# Fitting a nanobody to a DAGKc domain: a walk across the interface

## How the starting design sits

The target is a DAGKc domain-containing protein from the fabids, a large group of flowering plants; the sequence may cover just one domain of it. The binder is a nanobody. Every structure and every outcome below is a computed prediction, not a laboratory measurement, so whether any of these designs truly binds remains unknown.

Target sequence: MEQPENPEQPIMADRVIVNGCVTELTLTSNGKLKFTERGQRSLTVEKEVLGFATEGSKIKIRAIVEGGGGGIFCVASSGALVRKDIVVESLSEDSLSLWSQKLRQYIDSLGRPKRLFVFLNPFGGRKSASKIFVDHVKPLFEDADIQITLQETQYQLHAKEVAKSLDLTKYDGIVCVSGDGILVEVG

Starting binder: EVQLVESGGGLVQPGGSLRLSCAASGFTSKLFIDSWVRQAPGKGLEWVSYIFSIIGLINYADSVKGRFTISRDNSKNTLYLQMNSLRAEDTASYYCARRDFLSPLTIVWGQGTLVTVSS

Predicted complex (target, then binder):
Amino acid sequence: MEQPENPEQPIMADRVIVNGCVTELTLTSNGKLKFTERGQRSLTVEKEVLGFATEGSKIKIRAIVEGGGGGIFCVASSGALVRKDIVVESLSEDSLSLWSQKLRQYIDSLGRPKRLFVFLNPFGGRKSASKIFVDHVKPLFEDADIQITLQETQYQLHAKEVAKSLDLTKYDGIVCVSGDGILVEVG
Amino acid sequence: EVQLVESGGGLVQPGGSLRLSCAASGFTSKLFIDSWVRQAPGKGLEWVSYIFSIIGLINYADSVKGRFTISRDNSKNTLYLQMNSLRAEDTASYYCARRDFLSPLTIVWGQGTLVTVSS
Repeated sequence: MEQPENPEQPIMADRVIVNGCVTELTLTSNGKLKFTERGQRSLTVEKEVLGFATEGSKIKIRAIVEGGGGGIFCVASSGALVRKDIVVESLSEDSLSLWSQKLRQYIDSLGRPKRLFVFLNPFGGRKSASKIFVDHVKPLFEDADIQITLQETQYQLHAKEVAKSLDLTKYDGIVCVSGDGILVEVG
Repeated sequence: EVQLVESGGGLVQPGGSLRLSCAASGFTSKLFIDSWVRQAPGKGLEWVSYIFSIIGLINYADSVKGRFTISRDNSKNTLYLQMNSLRAEDTASYYCARRDFLSPLTIVWGQGTLVTVSS
């Protein structure tokens, strides 16, 4: 896809420390975070940023990026995805507040789900999808500020019965995880 | 516009192999789950396999374990299903599906590709 000739207009910029490197951190109008960390970096917030938190005087940005092949991955695939923290330091108190506000505003504008109901089958043998979901996938949803409500399933139709009784105004989606696979249930 | 497009189906003899592809376009998030689901003629949907985008959490239906392998090429945004030791009961239309967890939740389905296992 060819990008139109509109400059990526900065809406914020500060001189900061990102993961130990002095750089200018820029947020653009189309949602890119630009900085230098052993080379020029550009993160598309919509695609690569799960969320962030303020920790004292620092902003910790929680991201998923393509690894250069040195990451930990369980799948033989090109461009494996890895979880990466981007730590921003050396912001004044006023700048910290403003960056937090702008990042929150931008992420909130994306319309991301905030509450998921997840059905688990906890009895799927030694390599149960339920255990892997809880140990590995659930923390990623938490990194994306998605609140998870878990329900163990007891039989094949149990998820449908519970889903029919749910107050759908409380949830942005329903996900089924089982040893027989994930049936992507529609609310 | 988000889109999933399957390819690679066809006619194959029992014991043979096929590799299905599912090309994804228009998706923005890197937190998602991809699935293969099949529908035999006159039957309901049966999930086959899934893969989470990160961590490499993979699972298979018991009926295909050891014969089918799901994988992704993230640089090409393409999902694969390698099907070996095919049997007549694997005859079905095969669909890929994606649920993106960082977009307003919806399931996107491909149009399907037919696999026929027949002597």

Residues are numbered sequentially along each chain, so the binder numbers do not follow an antibody scheme.

In the starting model, CDR1 lies over the target's E46–E48 stretch. Binder K30 pairs backbone to backbone with target K47, forms a salt bridge with E48 and rests against I64 and L81, while binder L31 meets F141. CDR2 covers a greasy helical face: F52 on V137, I55 on H136 and V137, L57 on I132, with I54 reaching I64, L81, R83 and L140. In CDR3, F101 sits among L116, F141 and V175, and L105 lies against P113, L116 and G173. This design is the first template.

## CDR3 against the L116 strand

The first candidate carries N59->D, S103->N and L105->Y. In the template, N59 grazes target S178 and G179, S103 grazes G111 and P113, and L105 is buried against P113, L116 and G173. With these edits on the binder, predicted binding goes down vs. the template, which stays in place. Y105 keeps only G173, while F101 picks up V137 and L140 as the pose shifts. D59 adds a negative charge but finds no charged partner, which may be part of the cost.

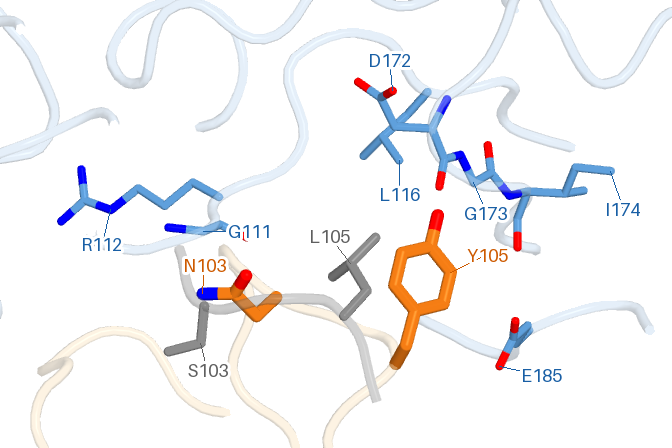
L105->Y and S103->N beside target residues R112, L116 and G173; old side chains are gray, new ones orange and the target's residues blue. Only one of the repeated predictions is pictured each time, with dashes for its possible hydrogen bonds; the text counts only contacts that most of the models share.

The next candidate combines S35->N, L102->N and L105->V. S35 only brushes target I182, L102 leans on R112, and L105 has the contacts already described. With the three edits, binding is predicted to come out far weaker than for the template, which is kept. The model does not settle on a trustworthy arrangement, so there are no new contacts to interpret and no way to single out one edit.

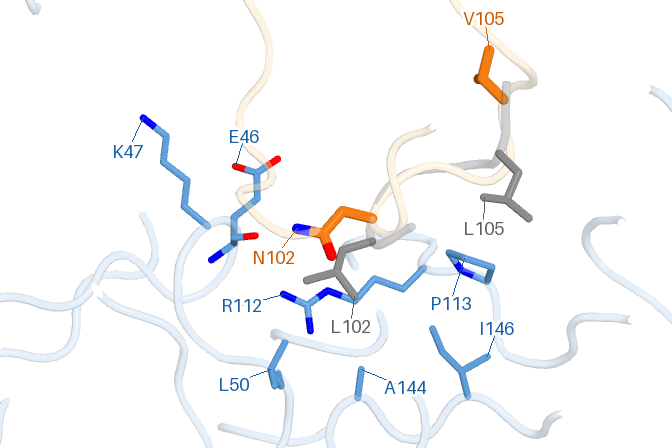
L102->N and L105->V, with the variant laid onto the earlier design's pose, near target residues R112, P113 and A144.

## CDR1 and CDR2 over the helical face

Now L31->F, Y50->I and P104->S arrive together. Binder L31 touches target F141, Y50 touches G181, and P104 skims L110 and G111. When the set is introduced into the template, predicted binding declines, and the template is unchanged. F31 swings onto K47, E48, V49, L50 and I64, and I50 finds L183, but S104 touches nothing steadily. F31 is well occupied, so the setback may come from elsewhere in the shifted pose, where I55 loses V137 and N74 loses L81.

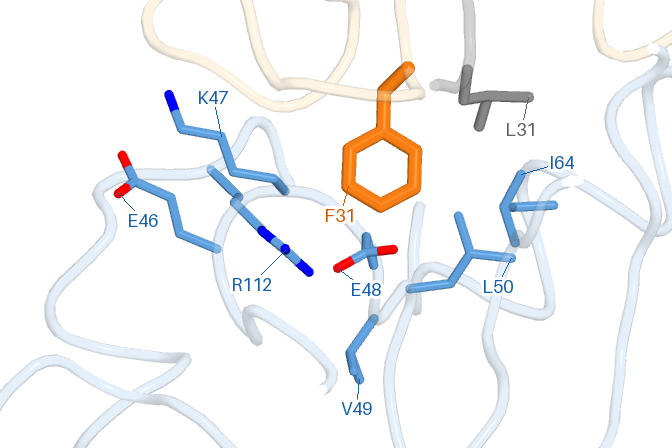
L31->F near target residues K47, E48, L50 and I64.

Another candidate has K30->H, F52->S and L105->Q. K30 holds the K47 pairing and the E48 salt bridge, F52 covers target V137, and L105 fills its CDR3 site. Quick pass on this trio: it seems to hurt predicted binding badly, and the template stands. No reliable pose emerges. One plausible contributor is F52->S, which replaces a large nonpolar side chain with a small polar one opposite a valine.

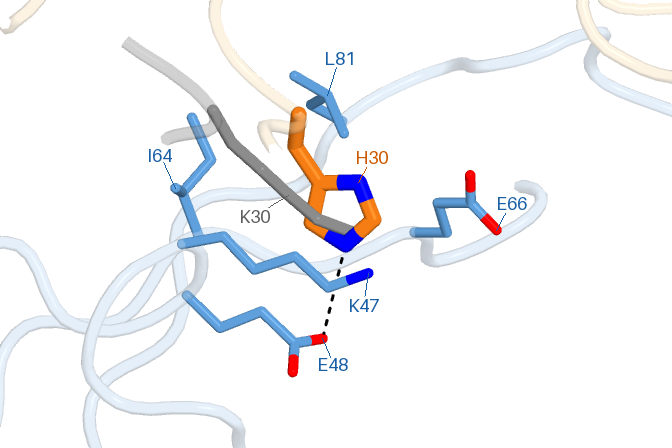
K30->H near target residues K47, E48, I64 and L81.

Four edits follow: L31->Y, Y50->T, I55->S and F101->V. Between them, the old residues touch target F141, G181, H136, V137, L116 and V175. The variant binds the target worse, probably, and is not carried forward. The binder lands in a different place: Y31 hydrogen-bonds to D94 and rests on L98, T50 meets P10, S55 reaches A13 and D14, and V101 sits on L98. Losing nonpolar bulk at 55 and 101 may loosen the original placement.

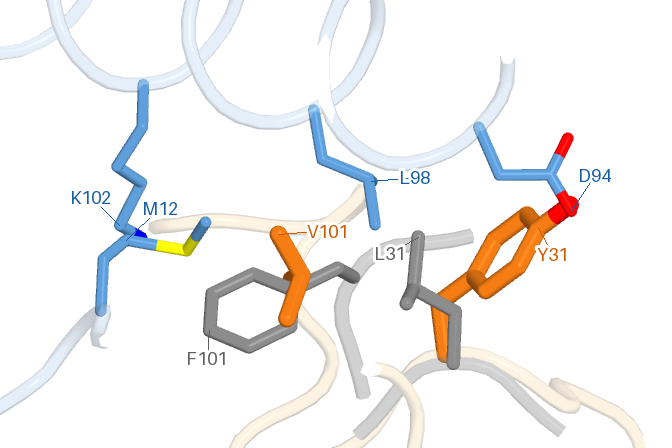
F101->V and L31->Y, with the old binder laid onto the new pose, near target residues D94 and L98.

## The tip of CDR3

Here the edits are S103->G, L105->G and T106->R. S103 barely reaches target G111 and P113, L105 packs against P113, L116 and G173, and T106 has no steady contact. With these edits on the binder, predicted binding goes up vs. the template, and all three are carried forward. G105 gives up its contacts, but R106 now lies against E185. Elsewhere, Y50 gains V177, including a hydrogen bond to its backbone, and F52 gains F141. The attraction between R106's positive charge and E185's negative one is a likely contributor, though the edits are not separated.

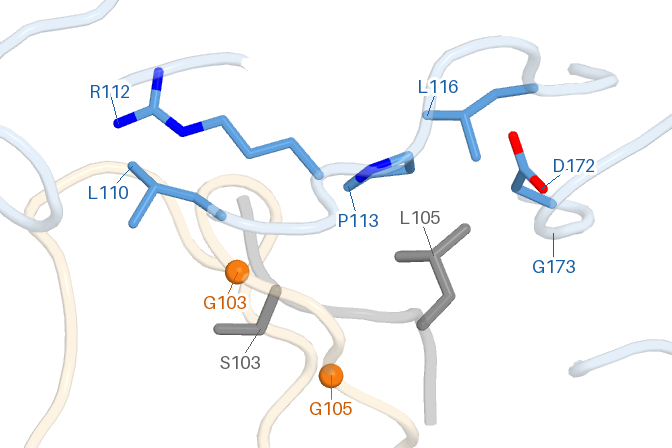
L105->G and S103->G near target residues R112, P113, L116 and G173.

## The middle of CDR2

On the new template, a candidate brings S29->I, Y50->H, S53->G and I54->L. S29 touches target K47, Y50 engages V177, S53 grazes L81, and I54 nestles among I64, L81, V82 and L140. With this set, binding is predicted to come out far weaker than for the template, which remains. The pose cannot be trusted, so the contacts do not show which edit matters most.

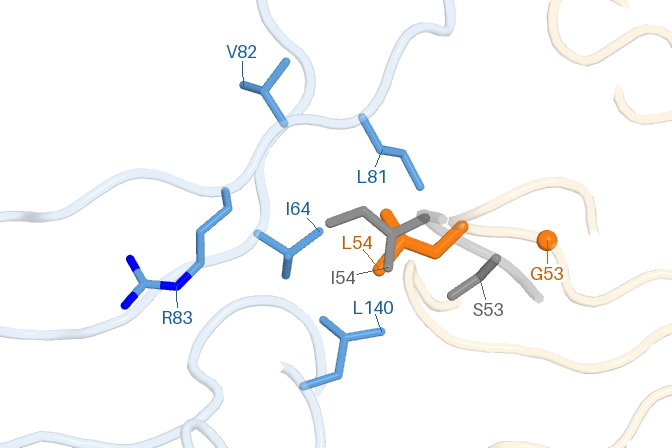
I54->L and S53->G near target residues I64, L81, V82 and L140.

Next come T28->V, L31->I, I33->T and I54->F. T28 skims target K47, L31 meets I64 and F141, I33 sits on L183, and I54 has the pocket just described. When these enter the template, predicted binding declines, and none is kept. I31 trades F141 for L140, F54 loses V82, T33 has no steady partner, and Y50 lets go of V177. Putting a more polar threonine where isoleucine met a leucine probably does not help.

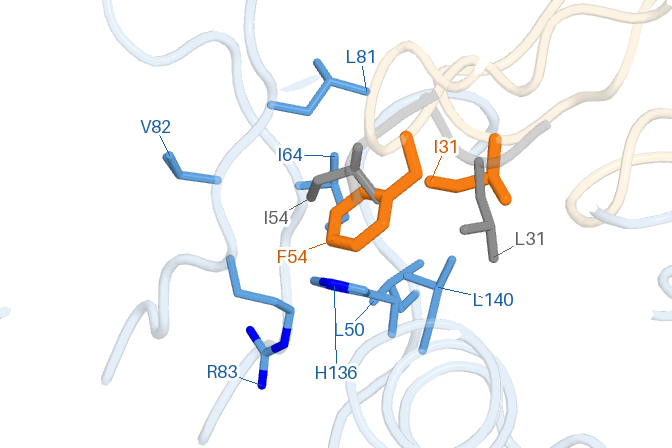
I54->F and L31->I near target residues I64, L81, V82 and L140.

The following candidate has S35->Y, F52->K, I55->V and I107->V. S35 brushes target L183, F52 lies among F133, V137 and F141, I55 covers H136, V137 and L140, and I107 touches L183 and E185. Quick pass on the four: they seem to hurt predicted binding severely, so the template holds. No dependable pose results. F52->K puts a positive charge where the template has a nonpolar ring among nonpolar residues, a likely part of the problem.

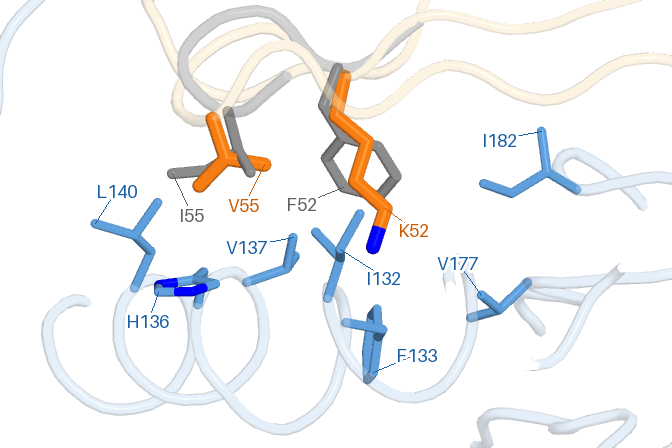
I55->V and F52->K, with the variant laid onto the earlier design's pose, near target residues F133, H136, V137 and L140.

## From K30 to the far end of CDR3

This candidate contains K30->N, R99->L, P104->G and I107->Y. K30 pairs with target K47 through the backbone, forms a salt bridge with E66 and touches E48, I64 and L81. R99 hydrogen-bonds to the backbone of D172 and rests on L183; P104 grazes L110 and G111; I107 meets L183 and E185. The variant binds the target better, probably, and all four edits join the template. N30 keeps the K47 pairing and adds a hydrogen bond to the backbone of I64, which may offset the lost salt bridge. Y107 moves onto I182, L99 has no steady contact, and G104 just reaches V186.

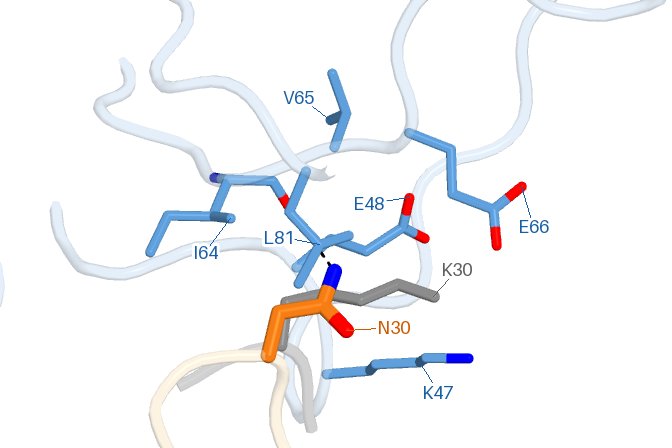
K30->N near target residues K47, E48, I64, E66 and L81.

## The front of CDR1 and the F101 pocket

F27->H, S29->V and F101->V come next. F27 covers target E46 and K47, S29 touches K47, and F101 sits between F141 and V175. With these edits on the binder, predicted binding goes down vs. the template, which is retained. H27 keeps E46 but not K47, V29 only skims its neighbors, and V101 loses V175. Valine's smaller size is a plausible reason for that last loss.

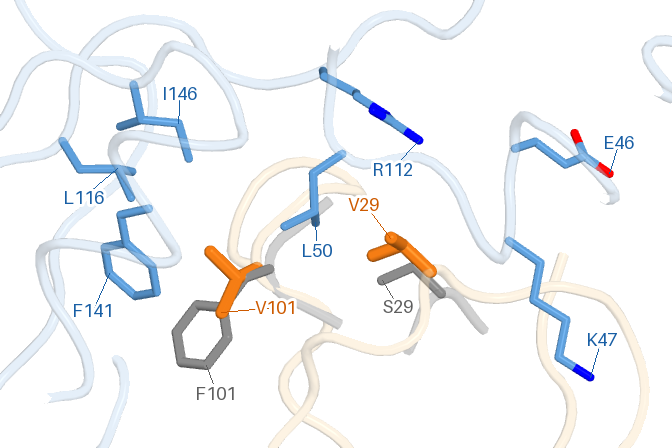
F101->V and S29->V near target residues K47, L50, R112 and F141.

A related candidate carries S29->D, F101->L and G105->A. The old S29 and F101 contacts are as above, and G105 grazes target V186. With the trio, binding is predicted to come out weaker than for the template, so nothing changes. A105 gains L116, but L101 keeps F141 without V175, and F27 loses both E46 and K47. D29 brings a negative charge close to E46, also negative, which is probably unfavorable.

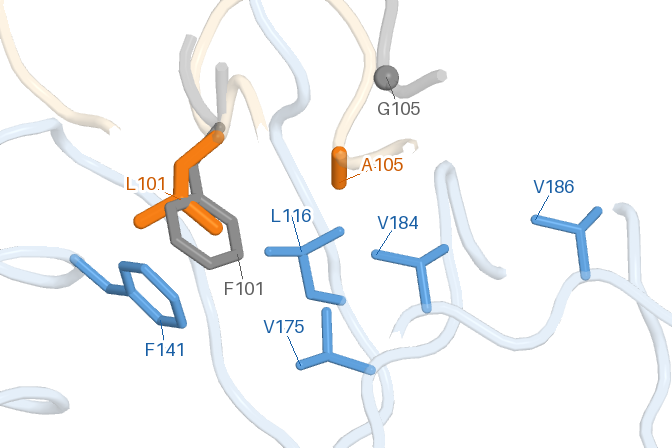
F101->L and G105->A near target residues L116, F141, V175 and V186.

Then F27->K, S29->E, N30->L and F101->V appear together. N30 matters most in the template's contacts, with its K47 pairing and its side-chain hydrogen bond to the backbone of I64. When the set is introduced into the template, predicted binding falls sharply, and the edits are dropped. L30 gains E48 and L50 but loses both hydrogen bonds; K27 barely reaches E46, and E29 reaches nothing steadily. Leucine's nonpolar side chain cannot replace the bond to I64, a likely share of the loss.

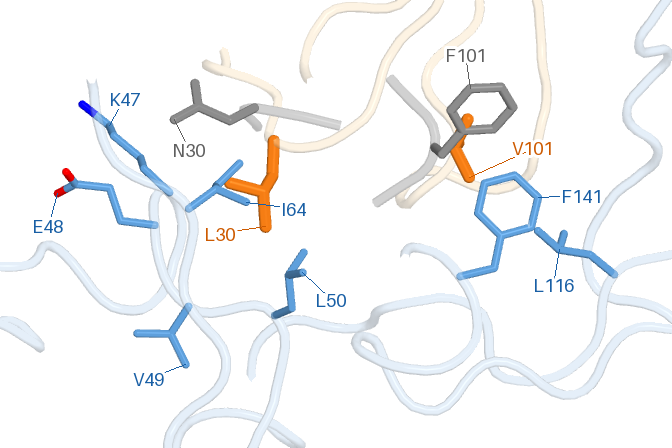
N30->L and F101->V near target residues K47, E48, L50, I64 and F141.

## Where CDR1 meets CDR2

The edits here are L31->F, F32->Y and I54->V. L31 touches target I64 and L140, F32 makes no steady contact, and I54 meets I64, L81, V82 and R83. Quick pass on the trio: it seems to help predicted binding, and all three edits enter the template. F31 now spans L50, I64, L140 and F141, V54 gives up only R83, and F52 gains V177, while N74 loses L81. The larger nonpolar surface of F31 probably contributes, although L31->F fared worse in its earlier company.

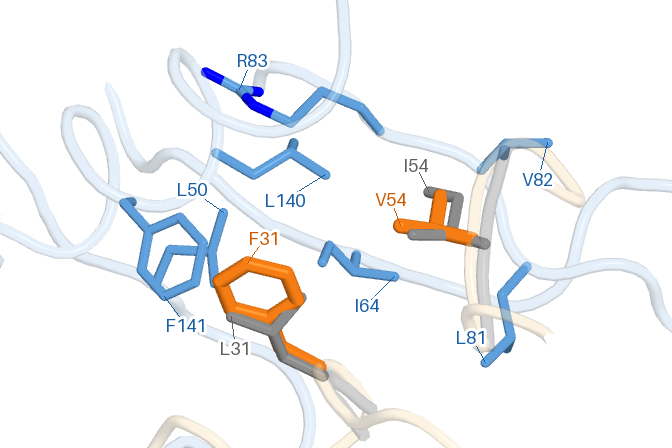
I54->V and L31->F near target residues L50, I64, L81, L140 and F141.

A further candidate has T28->D, F31->L, L57->F and Y107->G. T28 skims target K47, F31 has the broad contact just described, and L57 sits on I132. Y107 hydrogen-bonds to the backbone of C176, rests on L183 and pairs through its own backbone with E185. The variant binds the target much worse, probably, and the template stays. L31 loses only F141 and F57 keeps I132, but G107 has no steady contact. Without a side chain, glycine cannot replace the tyrosine's bond to C176, which may explain part of the drop.

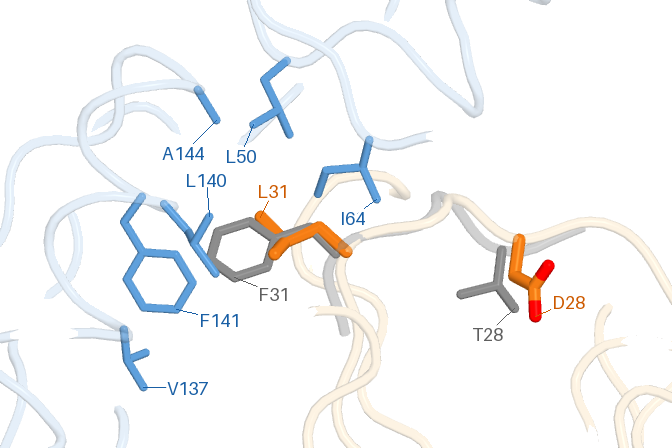
F31->L and T28->D near target residues L50, I64, L140 and F141.

## The CDR2 edge and the CDR3 anchors

The next set is F52->Y, N59->F, L99->Y and R106->K. F52 covers target F133, V137 and V177, N59 grazes N121, F123 and A129, L99 rests on V175, and R106 engages E185. With these edits on the binder, predicted binding goes down vs. the template, and none is kept. F59 gains I132 and Y99 holds V175, but Y52 retains only V137 and K106 loses E185. Tyrosine's added polar group may suit this nonpolar site less well than phenylalanine.

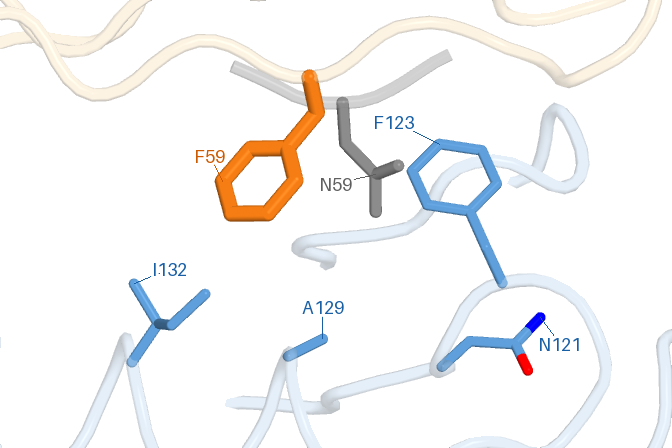
N59->F near target residues N121, F123, A129 and I132.

That was the last candidate. The overall best is therefore the template set by L31->F, F32->Y and I54->V, on top of the edits carried forward earlier. Its predicted binding is much stronger than that of the starting design.

Final binder: EVQLVESGGGLVQPGGSLRLSCAASGFTSNFYIDSWVRQAPGKGLEWVSYIFSVIGLINYADSVKGRFTISRDNSKNTLYLQMNSLRAEDTASYYCARLDFLGGGRYVWGQGTLVTVSS

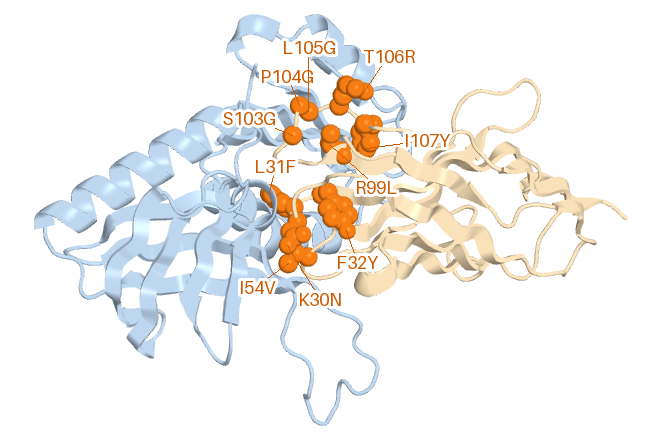
The whole final complex, with the target pale blue, the binder pale orange and the side chains that differ from the start shown as orange spheres.

## What this target wants from a binder

The predictions favor a nonpolar core framed by a few well-placed polar contacts. At binder position 52 they favor phenylalanine against target F133, V137 and V177; serine, lysine and tyrosine all appear in weaker candidates. Position 101 also favors phenylalanine, between F141 and V175, over valine or leucine. Isoleucine looks best kept at 55, and a compact valine at 54 fares better than leucine or phenylalanine. Phenylalanine at 31 belongs to the best design but also to an earlier weaker one, so its value seems to depend on its surroundings.

Around the polar rim, asparagine at 30 suits the K47 and I64 backbones, arginine at 106 suits E185, and tyrosine at 107 suits C176 and E185. Histidine or leucine at 30, lysine at 106, and valine or glycine at 107 all come with losses. At 105, glycine is the only replacement found in an improved candidate, so filling that spot is not clearly useful.

The predictions advise against acidic residues at 29, near E46, and against replacing F27 or Y50. Most of these lessons come from edits made together, so each is a lead to test singly, not a settled rule.